Side-chain requirements of a nanobody directed at an Echinicola DUF306 domain-containing protein

The target, a DUF306 domain-containing protein from Echinicola, is represented by the sequence: MIVFGLFSCGGPTDIGKYEWSVREINGAPATQEQLAKLSLKFEAESKVTGQAPCDEFRGKAVYNKDKVKFTTLYTDQNSCDQGALQSAYLSSLENSATYTTTANRMVFFDKDGNITVEFEQKK

The starting nanobody (VHH) has the sequence: QLQLVESGGGLVQAGGSLRLSCTASGSVLLMGWFRQGPGKEREFVAYILWDSGSTYYADSVKGRFTISRDNAKNTLYLQMNSLKSEDTAVYYCAAIYYRDGRAYNVWGKGTRVTVSS

The predicted pose of the binder on its target:
């Protein structure tokens, strides 16, 4: 008798259990100080929230073991001097299709397998 | 740096089949295939997430090409069936891997596939 399910209870990282801070946005130059303030959190009812450079953002995202899909993300449209970084971050999320996790890191990829955003798990 | 070694390219008749291989020198997060046809920009063909085995394909190759991996040999494959002249290209193996806490893209040197009428 083999009960493999019981031995797998500590399985792959559930990205919905954690809040994530940004380490890198591919193609968008930024300092680590700027990036560390940016965040992503998956919420109940397929909602997603986070901090972008100028605003908090919100929307919907669905995910499974290795795929992720965001809706159009919305802000309160406050302007600030980091508008280009905000557009890059939100666009990178919206272009993401798959992901993997390694230790406390999460990496998103677009439909072509290019990196879009890399995250570190918040404490 | 991670090394990628492709093989399996060649000349094949339209409607035929060919299998490409690519061996990685170390651990990867993702591997895939891109191609560049004469006078064209490099385009995405397919990729596989290494741990889960989940696959993604360009619309132009769905149903004809199959990407797969052999974990024991650290080797990526592309089975190409029902080949058309528009599949003629240099095919590049690509990977994403971690080094020193950061993810990097790396490319192989490419293997040529020619599909004749």
């Amino acid at each position: 008798m083999i009960v493999f399910g019981l031995f797998s209870c500590g399985g792959p990282t559930d990205i919905g259990k954690y809040e994530w801070s940004v380490r890198e946005i591919n193609g968008a130059p930024a300092t680590q100080e700027q990036l560390a303030k940016l965040s992503l959190k998956f919420e109940a009812e397929s909602k997603v929230t986070g901090q972008a450079p100028c605003d908090e953002f919100r929307g919907k995202a669905v995910y499974n073991k290795d795929k992720v899909k965001f809706t159009t993300l919305y802000t309160d449209q406050n302007s600030c001097d980091q508008g280009a970084l905000q557009s890059a971050y939100l666009s990178s999320l919206e272009n993401s299709a798959t992901y993997t996790t390694t230790a406390n890191r999460m990496v998103f990829f677009d439909k072509d397998g290019n990196i879009t955003v890399e995250f570190e798990q918040k404490k | 740096q991670l090394q990628l070694v492709e093989s399996g390219g060649g000349l094949v008749q339209a409607g035929g089949s060919l299998r490409l291989s690519c061996t990685a020198s170390g651990s990867v997060l993702l591997m895939g295939w891109f191609r560049q046809g004469p006078g064209k920009e490099r385009e995405f063909v397919a990729y596989i997430l290494w741990d889960s085995g989940s696959t993604y394909y360009a619309d132009s190759v769905k149903g004809r090409f199959t990407i797969s991996r052999d974990n024991a040999k650290n080797t990526l494959y592309l089975q190409m069936n029902s080949l058309k002249s528009e599949d003629t290209a240099v095919y590049y193996c690509a990977a994403i891997y971690y080094r020193d806490g950061r993810a990097y893209n790396v490319w192989g040197k490419g293997t040529r596939v020619t599909v004749s009428s």

The site spans target strands carrying Thr98, Thr100, Thr102, Val107, Phe109 and Glu118, together with loop residues Lys65 to Lys67 and Ile115 back to Asp110. Numbering is sequential along each chain and follows no antibody scheme, and residues belong to the binder unless assigned to the target. Every structure and binding outcome here is computed, and none is measured. Each trial modifies the current lead, which is replaced only when a variant ranks higher.

In trial 1, the predicted result of Leu30Trp+Ile96Val is a large loss of binding. Leu30 and Ile96 both rest against target Phe109, and the variant cannot be placed reliably. The bulky indole may crowd this patch, although the two effects are not separated.

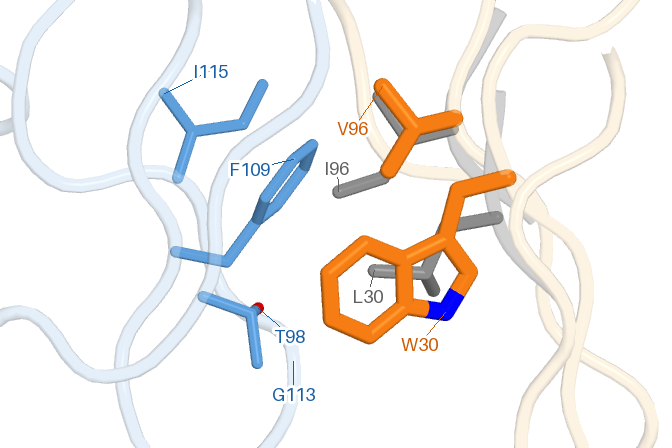
Leu30Trp+Ile96Val near target Phe109, Gly113 and Ile115, with old side chains gray, new ones orange and target residues blue. The close-ups each come from a single predicted structure, whose polar contacts are dashed; the discussion ignores those that don't recur across predictions.

Trial 2, Leu30Ile+Ser52Gly, is computed to be far worse than the current lead. No dependable pose emerges. Glycine lacks the hydroxyl that Ser52 offers to target Asp66, and isoleucine may fit less well against target Phe109 and Gly113.

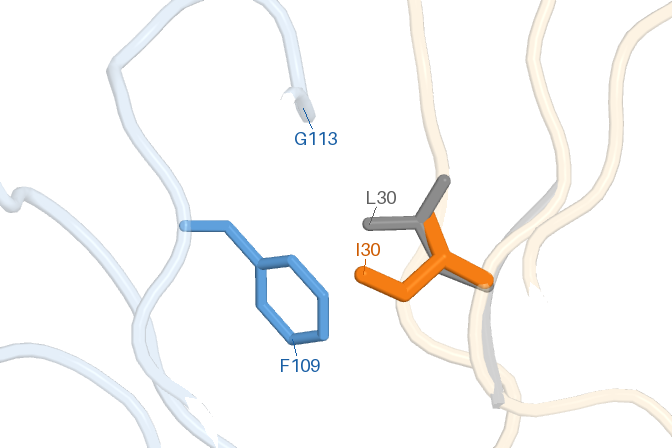
Leu30Ile overlaid on the earlier pose, beside target Phe109 and Gly113.

With Tyr47Asp+Tyr98Gln in trial 3, modelled association deteriorates sharply. Tyr47 normally lies along target Lys111 to Gly113, and Tyr98 against target Thr102 and Arg105, both also making hydrogen bonds. The new geometry is uncertain, but smaller polar groups probably cannot cover these surfaces.

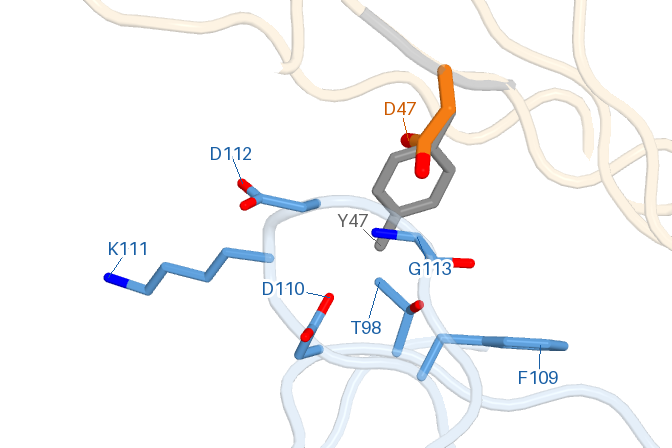
Tyr47Asp overlaid on the earlier pose, near target Thr98, Asp110 and Asp112.

When trial 4 introduces Tyr47His+Tyr56Gln, predicted binding is greatly weakened. Tyr47 hydrogen-bonds to target Thr98, while Tyr56 leans on that threonine and target Lys67. Shrinking both plausibly leaves this region unsupported, though no trustworthy pose confirms it.

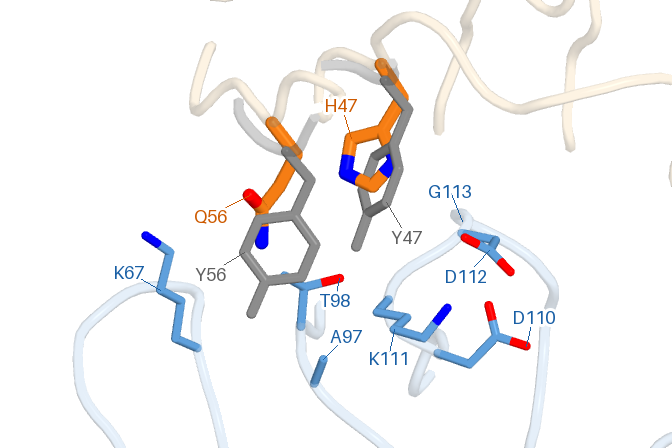
Tyr47His+Tyr56Gln near target Lys67, Thr98 and Asp112.

In trial 5, Ile96Val+Tyr97Arg is expected to tighten binding, and the variant becomes the current lead. Valine keeps the contacts with target Phe109 and Ile115, and position 97 has no stable partner before or after. Tyr98 gains a hydrogen bond to target Arg105 while Tyr47 leaves target Lys111, which hardly explains the gain. The tolerance of valine does suggest that tryptophan was the problem in trial 1.

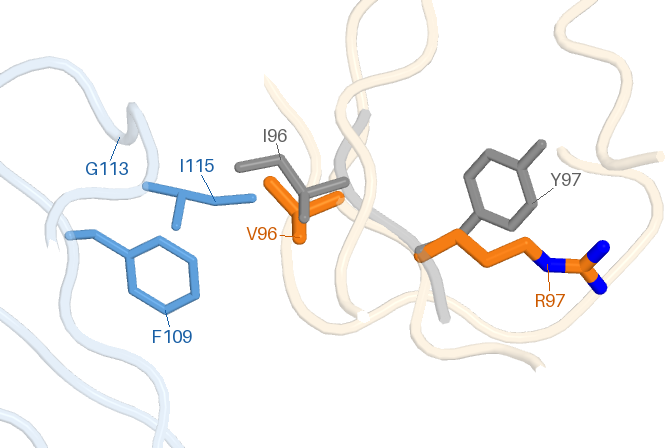
Ile96Val+Tyr97Arg with target Phe109, Gly113 and Ile115.

The prediction for Ser54Ile+Arg102Leu, trial 6, is a large loss. Ser54 hydrogen-bonds to target Lys65 and Asp66, and Arg102 forms a salt bridge with target Glu24. Hydrocarbon side chains can do neither, which may be why the variant finds no convincing placement.

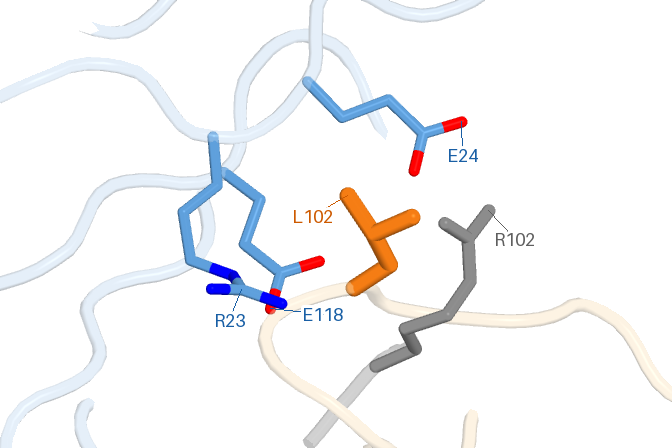
Arg102Leu overlaid on the earlier pose, near target Arg23, Glu24 and Glu118.

Against the current lead, Leu49Arg+Ser52Gly in trial 7 is modelled as far worse. Leu49 sits among target Asp66, Thr98 and Phe109, where a long, charged side chain may be hard to accommodate. The Ser52 hydroxyl is also removed, and the resulting pose is unreliable.

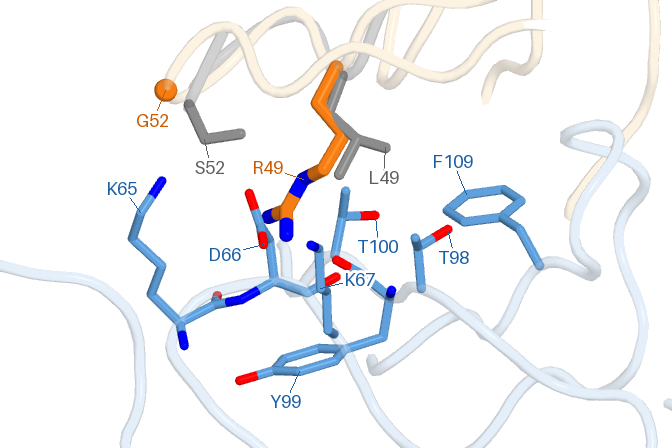
Leu49Arg+Ser52Gly overlaid on the earlier pose, near target Asp66, Thr98 and Phe109.

With Ala103Leu+Asn105Arg in trial 8, predicted association improves greatly, and both substitutions are carried forward. Ala103 touches target Val107 and makes a backbone hydrogen bond to target Glu118; leucine gives up that bond but packs against both residues and target Ile115. Asn105 only grazes target Ile115, whereas arginine hydrogen-bonds to target Asn114 and the target Gly113 backbone. Tyr98 trades its bond to target Arg105 for one to target Glu118 and packs more broadly. The added reach apparently outweighs the loss of the Arg102 salt bridge.

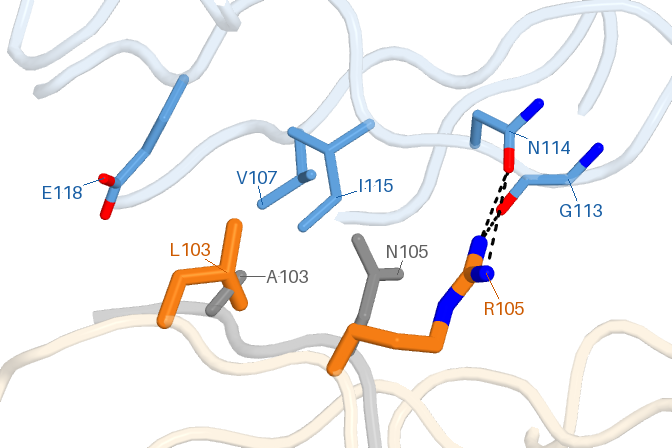
Ala103Leu+Asn105Arg with target Val107, Asn114, Ile115 and Glu118.

When Arg97Tyr+Tyr104Ser is introduced in trial 9, computed binding improves, giving a new current lead with Tyr97 restored. Neither position touches the target steadily, before or after. Some contacts elsewhere even disappear, including the bond from binder Arg105 to target Gly113, so the contacts do not explain the result.

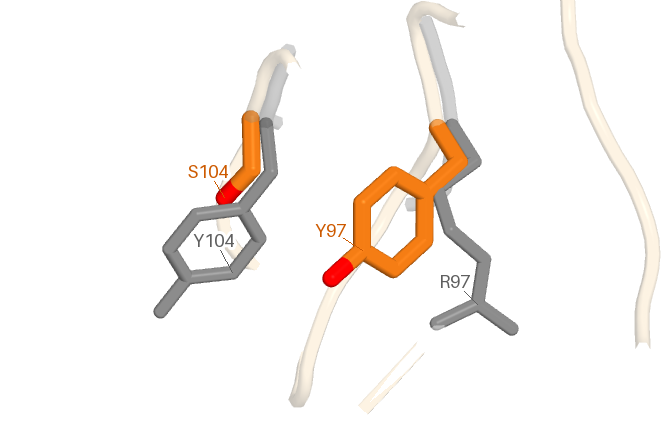
Arg97Tyr+Tyr104Ser, with no target residue close enough to draw.

In trial 10, Leu29Trp+Tyr98Thr is expected to leave binding much weaker. Tryptophan keeps the contacts with target Thr100 and Thr102 and adds target Val107, but threonine no longer reaches target Thr102, Arg105 or Glu118. Losing the tyrosine is the likelier cause, and polar contacts regained elsewhere do not compensate.

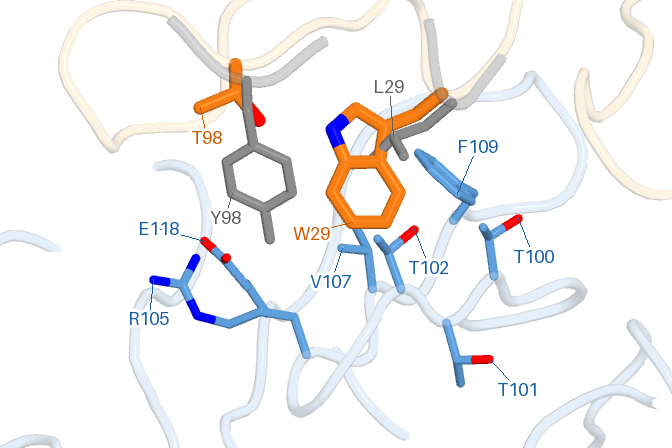
Leu29Trp+Tyr98Thr near target Thr102, Arg105, Val107 and Glu118.

The computed outcome for Ser52Gly+Arg105Asn, trial 11, is a loss. Position 52 exchanges its hold on target Asp66 for a backbone hydrogen bond to target Lys65, and position 105 releases target Asn114. Either shortened side chain could be responsible.

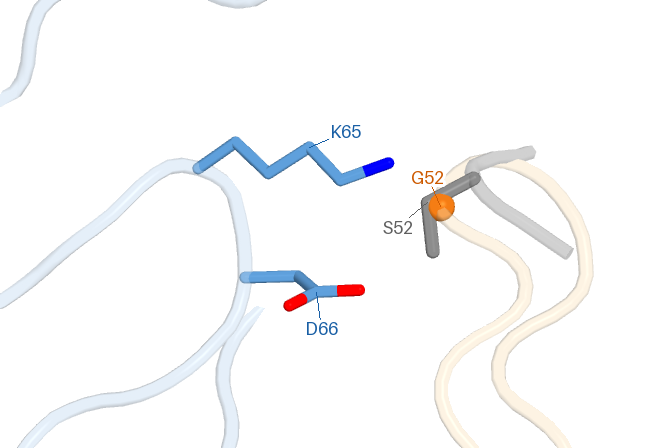
Ser52Gly beside target Lys65 and Asp66.

Trial 12, Leu29Ile+Leu30Ile, is predicted to be worse than the current lead. Position 30 keeps its partners, but position 29 moves from target Thr100 and Thr102 to target Val107 and Phe109. Val96 loses target Phe109 and Tyr98 loses target Thr102, suggesting that branching near the backbone disturbs neighbouring packing.

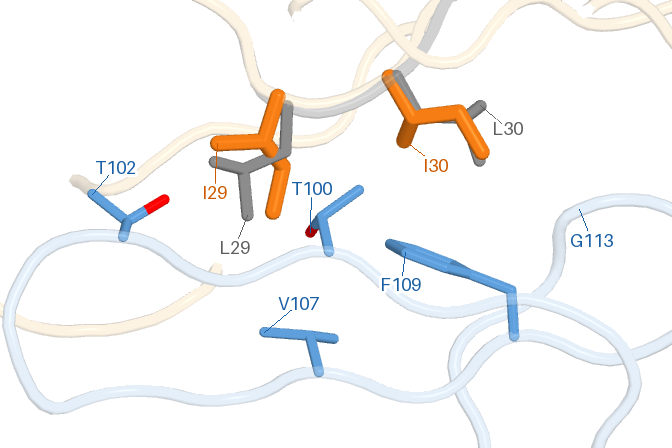
Leu29Ile+Leu30Ile with target Thr100, Thr102, Val107 and Phe109.

With Tyr47Leu+Arg105Asn in trial 13, modelled association deteriorates severely. Leucine still touches target Asp112 but loses target Gly113 and the hydrogen bonds to target Thr98 and the target Asp110 backbone. Position 105 again releases target Asn114. Since trial 11 shares Arg105Asn and suffers less, Leu47 probably adds to the damage.

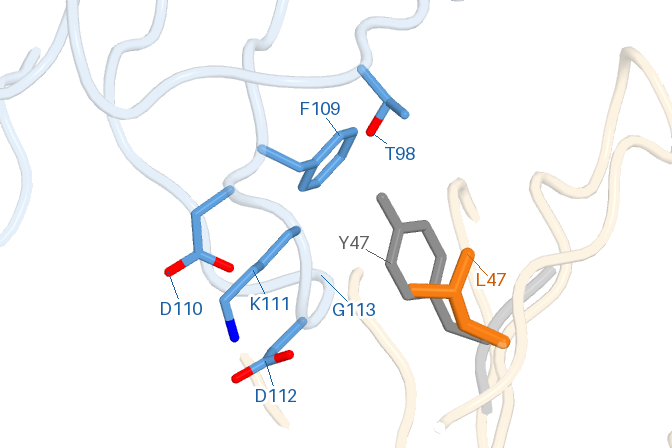
Tyr47Leu near target Thr98, Asp110, Asp112 and Gly113.

When trial 14 introduces Leu30Arg+Asp51Asn, predicted binding is greatly weakened. Arginine stays on target Phe109 and hydrogen-bonds to target Thr98 and Thr100, but Leu49 loses that phenylalanine and Tyr47 its bond to target Asp110. Position 51 remains peripheral, so a charge intruding on hydrophobic packing seems the likelier fault.

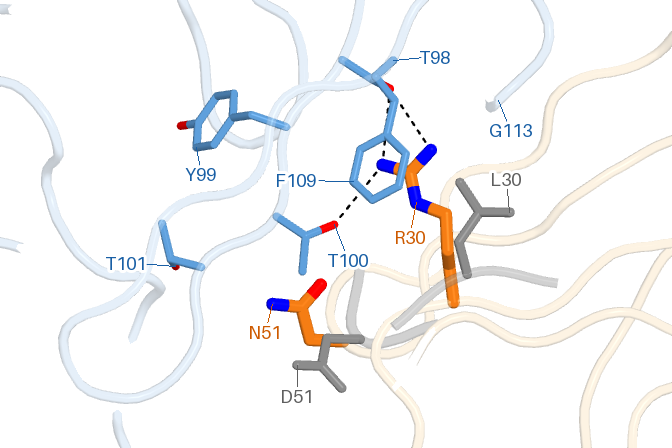
Leu30Arg+Asp51Asn near target Thr98, Thr100, Thr101 and Phe109.

In trial 15, Ser52Asn+Tyr98Arg is expected to loosen binding greatly. No reliable pose is obtained. Arginine could pair with target Glu118, but it replaces a ring lying against target Arg105 with a like charge, and asparagine may fit target Asp66 less well than serine.

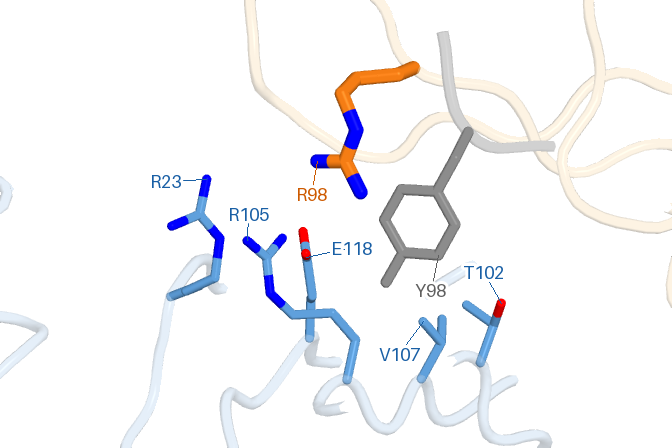
Tyr98Arg near target Arg23, Arg105 and Glu118.

The prediction for Ser54Arg+Leu103Gly, trial 16, is a large loss. Glycine removes the side chain spanning target Val107, Ile115 and Glu118, while arginine may be too long to replace serine at target Asp66. The variant's placement is too uncertain to distinguish these explanations.

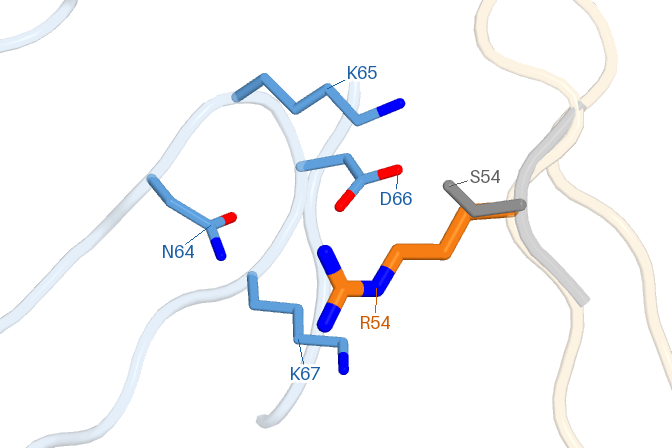
Ser54Arg overlaid on the earlier pose, beside target Lys65, Asp66 and Lys67.

Relative to the current lead, Leu29Ile+Leu30Ser in trial 17 is computed to be worse. Ser30 retains target Phe109 but not target Gly113. As in trial 12, Ile29 shifts toward target Val107 and Phe109, and both it and Tyr98 lose target Thr102, hinting that isoleucine contributes to both losses.

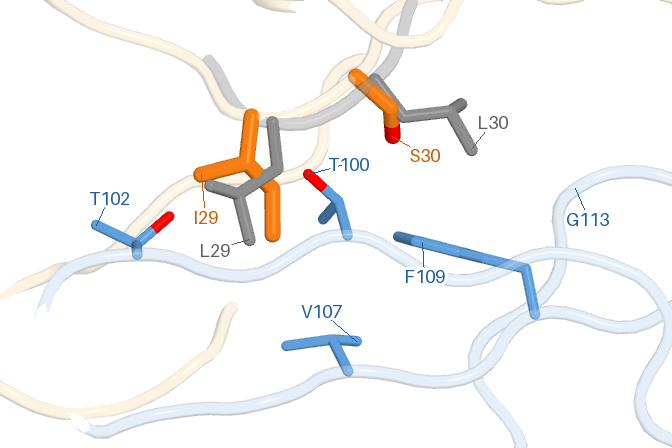
Leu29Ile+Leu30Ser with target Thr102, Val107, Phe109 and Gly113.

With Leu49His+Ser54His in trial 18, predicted association deteriorates sharply. His49 hydrogen-bonds to target Thr98 and the target Tyr99 backbone, and His54 and Tyr56 bond to target Asp66. However, Ser52 loses that aspartate and Leu30 leaves target Gly113, so the larger rings seem to gain polar contacts at the expense of fit.

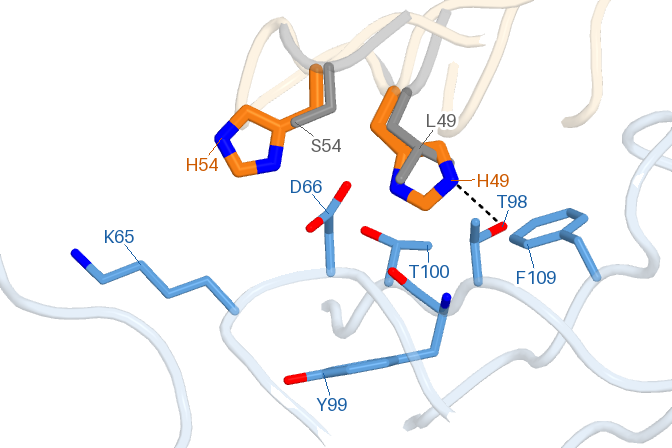
Leu49His+Ser54His near target Asp66, Thr98, Tyr99 and Phe109.

When trial 19 introduces Tyr47Phe+Gly101Lys, predicted binding is essentially unchanged, and the current lead is retained. Phenylalanine loses the tyrosine's hydrogen bonds yet still covers target Asp112 and Gly113, while position 101 only brushes target Arg23 and Arg105 in either form. The ring at position 47 therefore appears to matter more than its hydroxyl.

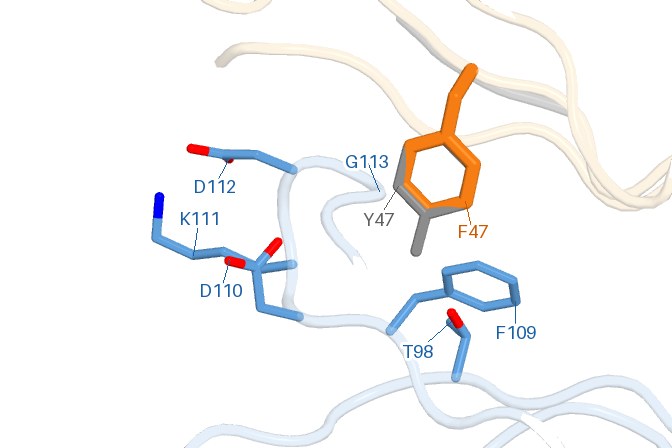
Tyr47Phe near target Thr98, Asp110, Asp112 and Gly113.

The best design overall is that of trial 9, which differs from the start by Ile96Val+Ala103Leu+Tyr104Ser+Asn105Arg. It is predicted to bind far better, with a confidently modelled interface.

Its sequence is: QLQLVESGGGLVQAGGSLRLSCTASGSVLLMGWFRQGPGKEREFVAYILWDSGSTYYADSVKGRFTISRDNAKNTLYLQMNSLKSEDTAVYYCAAVYYRDGRLSRVWGKGTRVTVSS

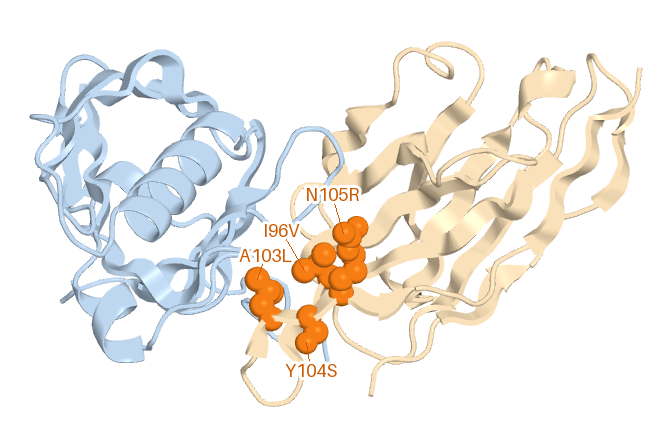
The final complex, with the target pale blue, the binder pale orange and side chains that differ from the start as orange spheres.

The predictions favor a binder that covers the hydrophobic patch of target Val107, Phe109 and Ile115 with aliphatic side chains, here Leu30, Leu49, Val96 and Leu103, with Leu29 on the adjacent threonines. Around this core they favor a phenyl or phenol ring at position 47, tyrosine at 98 facing target Glu118, small hydroxyl side chains at 52 and 54 for target Asp66, and arginine at 105 reaching target Asn114. They disfavor charge or added bulk at 30 and 49, isoleucine at 29, large residues at 54, and smaller side chains at 47, 98 and 103. Because the substitutions come in pairs, each preference is an inference, but extra hydrogen bonds do not appear to repay disrupted packing on this surface.